# Mutating a nanobody against 7,8-dihydroneopterin aldolase

The target is 7,8-dihydroneopterin aldolase, a folate biosynthesis enzyme, here from an unclassified member of the Bacillota. The sequence used may represent one domain of the protein.

Target sequence: MDKIAINNISVFGYHGVLPSEQELGQEFQVSLVLGVDLSGLENDRLESVLDYRLAVDAVREIIQGSRCFLLETLAQRIARRLLSFPELQEVTVKVGKPHPPLPGVRGGVFVEIFRRQGEGLPCPEQLT

Starting nanobody (VHH, 112 residues): EVQLVESGGGLVQAGGSLRLSCVASGIPIKFHALAWYRQPPGNERDWVATIQSSITNYADSVKGRFTVSRDNAKNTLYLQMNSLEPEDTATYYCWDIDLDIWGQGTLVTVSS

Modelled complex:
């Protein structure tokens, strides 16, 4: 599987369970590994490949968008958004708080998830 | 509570037009990725269109006939369907991709 890596996207946001996180916000860091098939794209045209700038924009929108409590939720939202691009076959999302408001945690708190295209989309009636 | 409610479906003759609406409540959808899907009778659910920011993508079967758009002031996603064909008959669903929330659907029937 061919891959595009985008490392250390930094976005300020207000996600978290602690009041200080929700009021003051903090830096979030996101790293992506995008699984794509580059072997079938033999021309030098932007339309022929996933524009990874769209992936960066998606990350920024999600971190700046609707607040949530858990890093796991952020990671899932980012992965789901990115898999909405038909060119993307799989994604690894690492999202975290490099400077969390947790005494003694100096290396940050990060969640990493892997998601693959082809899981199918649930039918709304099957979700109830 | 976050909800999506579709409307605007109905019976229309081939060649006609409909505009579907999906109203979101409980949260602003301004920065969300949103999609329309449809489920033809007796078939699997198919992707129709996606919008995020100003970028739109369409299934090949609807390109040039359908337009997805968003009105942030009304917190509403739209699907303008033109040149409708009997094959477009389906229940149409909106999906908030970021939150993984679906509406309950609106039925579109295109008669010959």
């Amino acid at each position: 599987m061919d891959k595009i890596a985008i490392n250390n996207i930094s976005v300020f946001g207000y996600h978290g369970v602690l009041p200080s996180e929700q009021e003051l916000g903090q830096e979030f860091q996101v790293s992506l590994v995008l699984g794509v098939d580059l072997s079938g794209l033999e021309n030098d045209r932007l339309e022929s490949v996933l524009d990874y700038r769209l992936a960066v924009d998606a990350v920024r929108e999600i971190i700046q968008g609707s607040r949530c409590f858990l890093l796991e939720t952020l990671a899932q939202r980012i992965a789901r958004r990115l898999l909405s691009f038909p060119e993307l076959q799989e994604v690894t999302v690492k999202v975290g708080k490099p400077h969390p408001p947790l005494p003694g945690v100096r290396g940050g708190v990060f969640v990493e998830i892997f998601r693959r295209q082809g899981e199918g989309l649930p039918c709304p009636e099957q979700l109830t | 509570e976050v909800q999506l409610v579709e409307s605007g479906g109905g019976l229309v003759q081939a060649g006609g037009s409909l505009r579907l609406s999906c109203v979101a409540s409980g949260i602003p959808i301004k920065f969300h990725a949103l999609a329309w899907y449809r489920q033809p009778p007796g078939n699997e659910r198919d992707w129709v269109a996606t919008i995020q920011s100003s970028i739109t993508n369409y299934a090949d079967s609807v390109k040039g006939r359908f337009t997805v758009s968003r009105d942030n002031a009304k917190n509403t996603l739209y699907l303008q369907m033109n040149s409708l064909e009997p094959e477009d008959t389906a229940t149409y669903y909106c999906w908030d991709i970021d939150l993984d929330i679906w509406g309950q659907g609106t039925l579109v029937t295109v008669s010959s």

The site spans a helical surface bearing target L54, E61, R80, R81 and S84, with loop residues S66 and F85 and the C-terminal stretch around P124 alongside. Residues are numbered sequentially along each chain, without an antibody numbering scheme.

All structures and binding outcomes here come from computation, not experiment. Each design is compared with the parent sequence, meaning the best one so far.

## Design 1: L99P

L99P, in CDR3, is predicted to weaken binding. The binder's leucine only grazes target R77 and R80, yet the proline variant cannot be placed reliably on the target. So little contact is at stake that the cause may lie in the backbone, which proline restricts and deprives of an amide hydrogen. L99 stays.

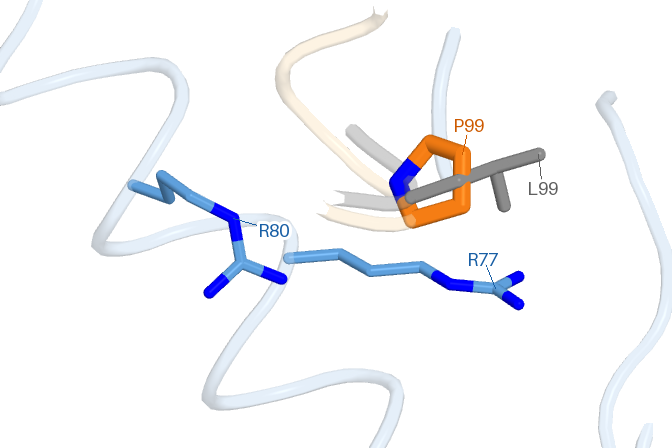
L99P overlaid on the parent's pose near target R77 and R80, with the old side chain gray, the new one orange and target residues blue. Throughout, dashed lines are the polar contacts of just the one model drawn; the text goes by what most predictions agree on, which may be fewer bonds.

## Design 2: A33M

The CDR1 mutation A33M is inferior by the score. The binder's A33 rests against target R81, and with methionine no dependable binding mode emerges. A long side chain may not fit where a methyl group already reaches the target. The parent sequence is unchanged.

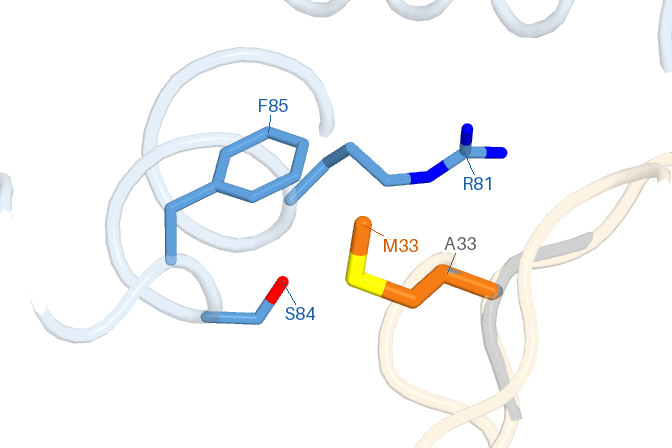
A33M superimposed on the parent's pose, with target R81, S84 and F85.

## Design 3: A33T

A33T is expected to reduce affinity. Threonine is a much smaller step from alanine, but it too leaves the complex uncertain. The space beside target R81 seems too tight even for a short, branched side chain, and alanine is kept.

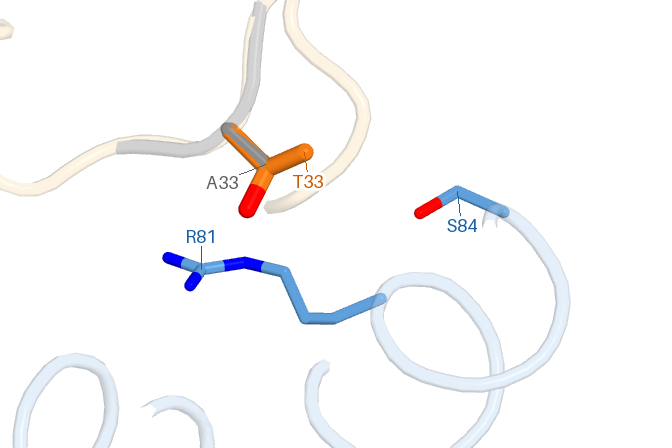
A33T overlaid on the parent's pose beside target R81 and S84.

## Design 4: I97Q

With I97Q in CDR3, binding is predicted to weaken. The binder's isoleucine lies against target R80 and S84 and forms a backbone hydrogen bond to R80, whereas the glutamine variant has no trustworthy placement. Glutamine could in principle make the same backbone bond, which suggests that the branched, nonpolar side chain matters. I97 remains.

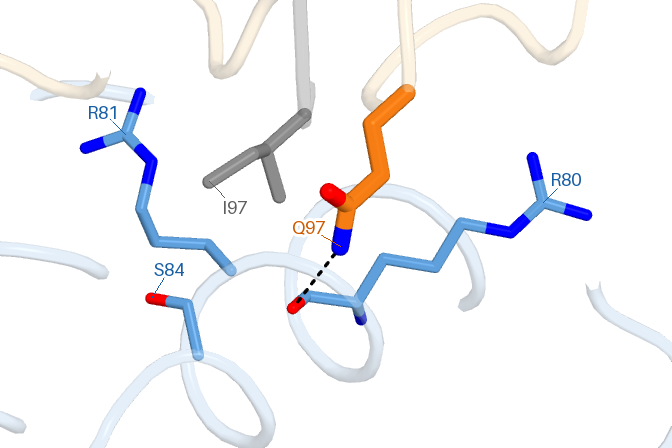
I97Q with target R80, R81 and S84.

## Design 5: S53P

S53P, in CDR2, is expected to enhance affinity. The binder's serine hydrogen-bonds to target E61, while proline simply lies against it. Binder L99 also settles onto target R77. In exchange, binder Q52 loses its hydrogen bond to target R81, binder I55 leaves target L54, and binder I97 leaves target S84.

These contacts do not add up to an obvious gain, but proline may hold CDR2 in a useful shape. The variant becomes the parent sequence.

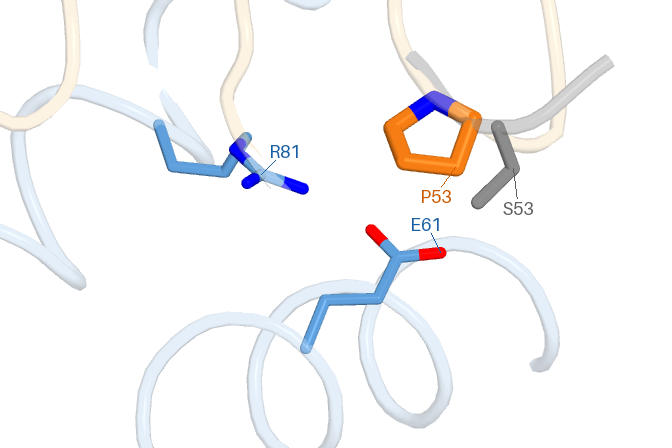
S53P with target E61 and R81.

## Design 6: P53N

Mutating the same position again, P53N, gives a design that is inferior by the score. Proline's contact with target E61 gives way to a complex that cannot be modelled with confidence. Asparagine could donate a hydrogen bond, as serine did, but both trail proline, consistent with rigidity mattering more here. P53 is retained.

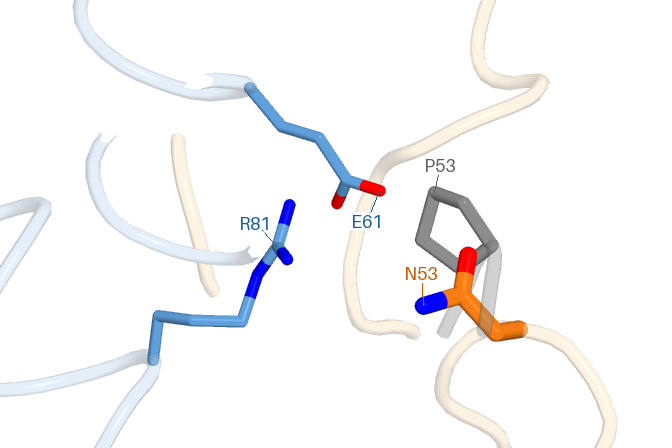
P53N with target E61 and R81.

## Design 7: D98Y

D98Y, in CDR3, is predicted to weaken binding greatly. The binder's aspartate forms a salt bridge with target R81, makes a backbone hydrogen bond to R80 and touches I62. Tyrosine yields no reliable pose. It removes a negative charge from an arginine-rich patch and adds a bulky ring, and this design cannot separate the two effects. D98 stays.

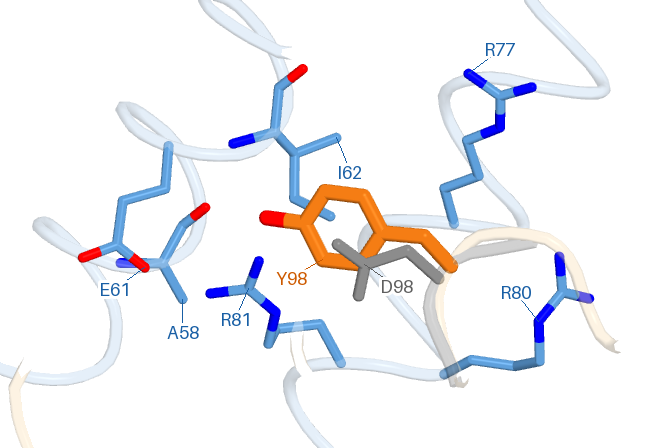
D98Y superimposed on the parent's pose among target A58, E61, I62, R77, R80 and R81.

## Design 8: I27S

I27S, in CDR1, leaves predicted affinity about the same. The binder's isoleucine just brushes target S66, and serine forms a hydrogen bond to it. At an exposed edge, such a bond may be worth little more than the bonds to water it replaces. The parent sequence keeps I27.

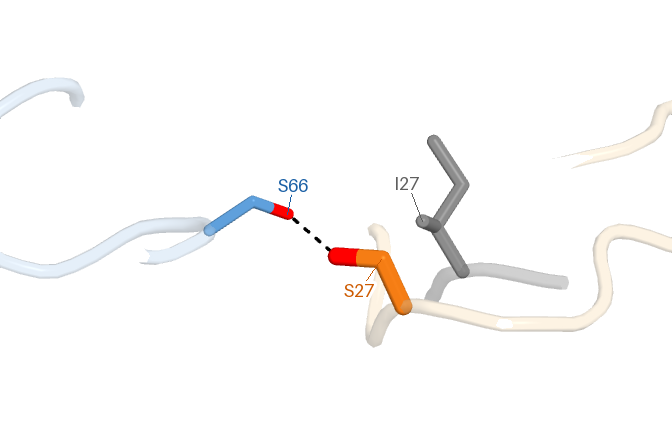
I27S beside target S66.

## Design 9: Q52I

The CDR2 mutation Q52I is expected to reduce affinity. The binder's glutamine hydrogen-bonds to target S84 and lies against F85. Isoleucine contacts R81 and F85 but cannot make that bond. In the framework, binder R45 also loses a hydrogen bond to the backbone of target P122, and binder W102 loses contact with that proline. Isoleucine's packing apparently does not repay these losses, so the mutation is dropped.

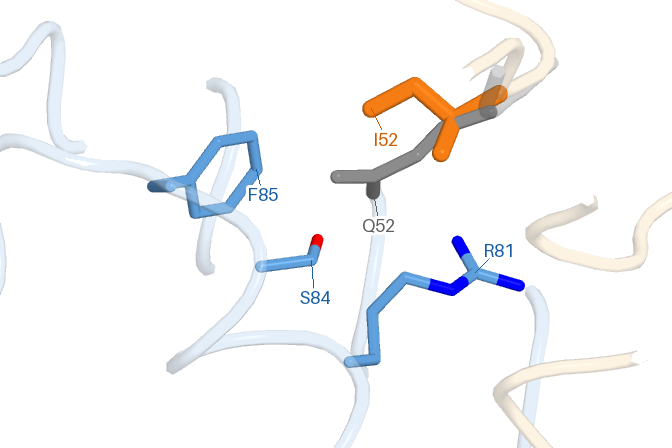
Q52I with target R81, S84 and F85.

## Design 10: A33Q

A33Q is far inferior by the score. Alanine still sits against target R81 in the parent sequence, and the glutamine variant finds no convincing placement. Nonpolar, branched and polar replacements have now all fared worse, and all are larger than alanine. Crowding is the simplest shared explanation, and A33 is kept.

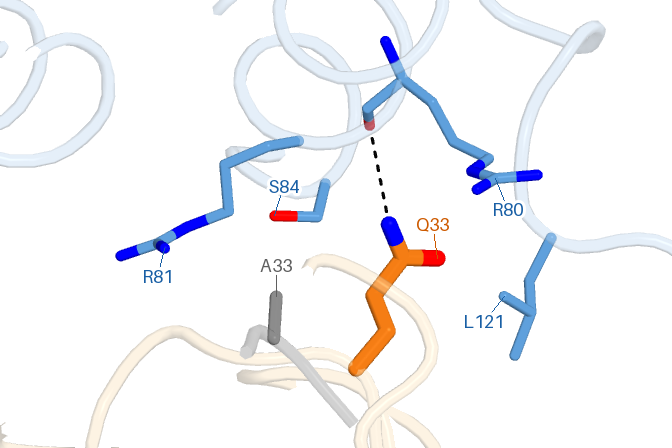
A33Q with target R80, R81, S84 and L121.

## Design 11: F31L

In CDR1, F31L is predicted to strengthen binding. Like phenylalanine, the binder's leucine contacts target E61 and makes a backbone hydrogen bond to R81, but it also reaches Q64. Elsewhere, binder Q39 gains a hydrogen bond to target E125, and binder Q52 regains its bond to R81. The smaller, more flexible side chain may seat better at the end of the target helix. L31 is carried forward.

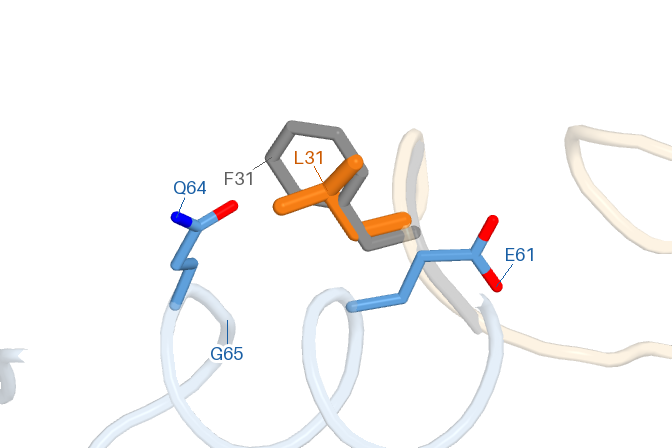
F31L with target E61, Q64 and G65.

## Design 12: P28D and Q52F

Together, P28D in CDR1 and Q52F in CDR2 are superior by the score. Binder position 28 only skims target S66, before and after. At binder position 52, glutamine's hydrogen bonds to target R81 and S84 give way to phenylalanine lying against R81 and F85. Binder I55 returns to target L54 and binder D100 gains a salt bridge with target R80, while binder Q39 loses its bond to E125.

A flat aromatic ring can stack against arginine or phenylalanine, which might explain the contrast with isoleucine at position 52. However, neither mutation is tested alone and the parent sequence has changed since design 9, so the credit cannot be assigned. Both are carried forward.

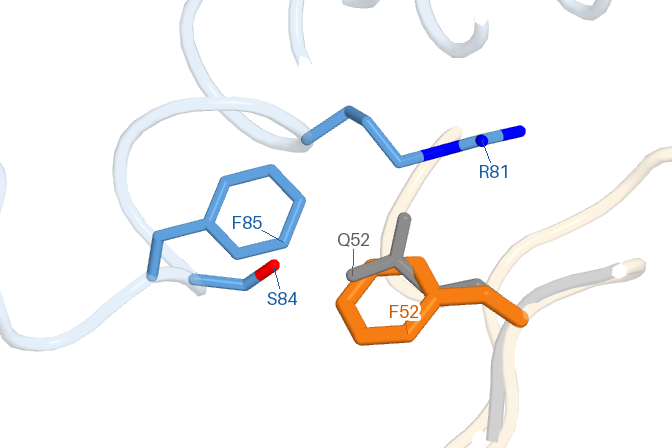
Q52F with target R81, S84 and F85.

## Design 13: L31H and D98F

Pairing L31H with D98F is expected to reduce affinity sharply. In the parent sequence, binder L31 lies against target E61, Q64 and G65, and binder D98 bridges to target R81. The double mutant has no dependable pose. Losing the aspartate is a plausible cause given design 7, but histidine may also contribute. Neither mutation is kept.

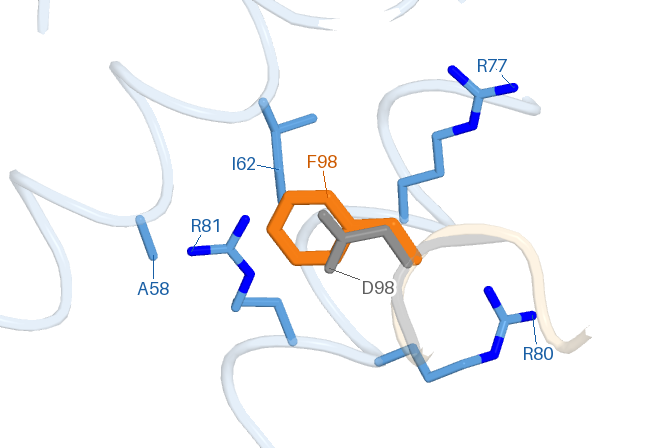
D98F overlaid on the parent's pose among target A58, I62, R77, R80 and R81.

## Design 14: I97V

I97V is roughly level with the parent sequence by the score. The binder's isoleucine now contacts target R80 and S84. Valine keeps the R80 contact and makes a backbone hydrogen bond to it, but falls short of S84. Set beside the glutamine result, this suggests that branched, nonpolar character matters more than exact length. I97 stays.

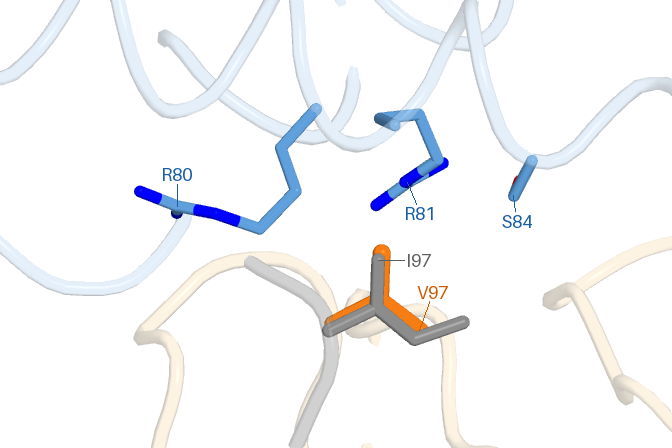
I97V with target R80, R81 and S84.

## Design 15: D98A

D98A is predicted to weaken binding by a wide margin. Without the binder aspartate that pairs with target R81 and contacts R80 and I62, the complex again cannot be placed reliably. Alanine adds no bulk, so crowding cannot explain every loss at this position. The missing carboxylate is the likely common cause, and D98 is retained.

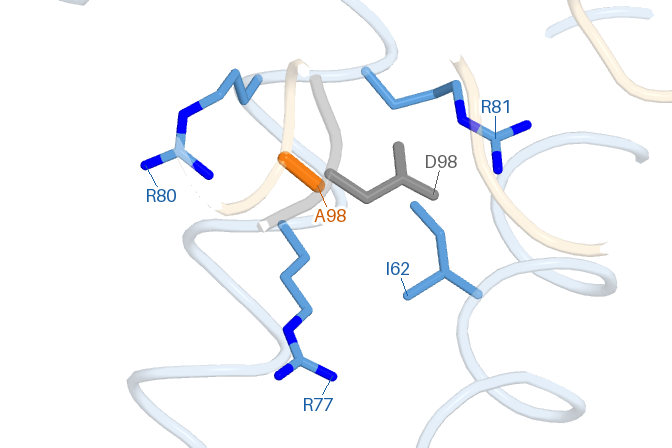
D98A superimposed on the parent's pose with target I62, R77, R80 and R81.

## Design 16: W95V

W95V, at the base of CDR3, is expected to enhance affinity. The binder's tryptophan lies against target R80 and L121, whereas valine makes only marginal contact with P122. Binder R45 and Y93 both leave target P124, and binder D100 loses its salt bridge with R80.

These losses do not explain the improvement. Removing the large ring may let the target's C-terminal stretch settle differently against the framework. V95 is carried forward.

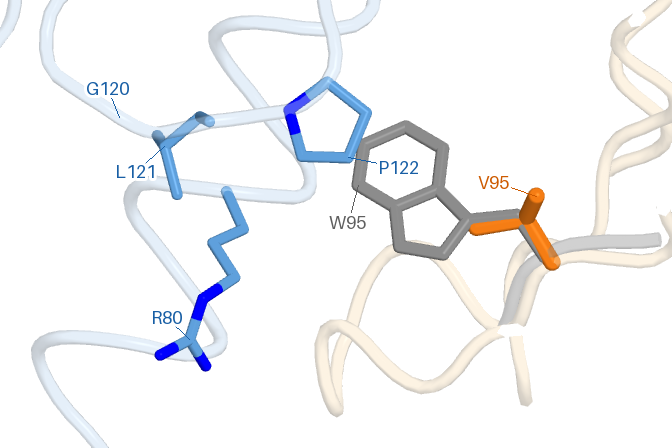
W95V with target R80, G120, L121 and P122.

## The resulting nanobody

Design 16 is the best overall, carrying P28D, F31L, Q52F, S53P and W95V. It is far superior to the starting sequence by the score, and its interface is modelled with confidence.

Final sequence: EVQLVESGGGLVQAGGSLRLSCVASGIDIKLHALAWYRQPPGNERDWVATIFPSITNYADSVKGRFTVSRDNAKNTLYLQMNSLEPEDTATYYCVDIDLDIWGQGTLVTVSS

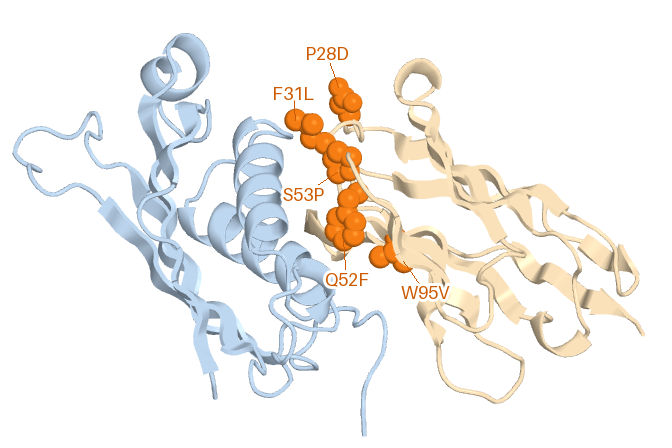
The final complex, with the target pale blue, the binder pale orange and side chains that differ from the start shown as orange spheres.

## What the predictions favor at this site

Target R81 is the center of the modelled interface. The binder meets it with a salt bridge from D98, a backbone hydrogen bond from L31, and packing from A33 and F52. The predictions most clearly favor aspartate at binder position 98 and a side chain as small as alanine at 33.

Around that center, they favor leucine at binder position 31 against target E61, Q64 and G65, and proline at 53 against E61. Phenylalanine suits position 52 beside target F85, though its support comes only in combination with D28. Position 97 accepts isoleucine or valine, and 95 does better with valine than tryptophan. Binder H32, I55, L99 and D100 meet target S66, L54, R77 and R80, respectively, while framework Y37, W47 and W102 contact the target's C-terminal stretch.

The predictions argue against removing the charge at binder position 98 or enlarging 33, and against proline at 99, glutamine at 97, asparagine at 53 and isoleucine at 52. An added hydrogen bond at the rim, as at position 27, brings no clear benefit. At this site, close fit around R81 and a negative charge to pair with it appear to matter more than accumulating contacts.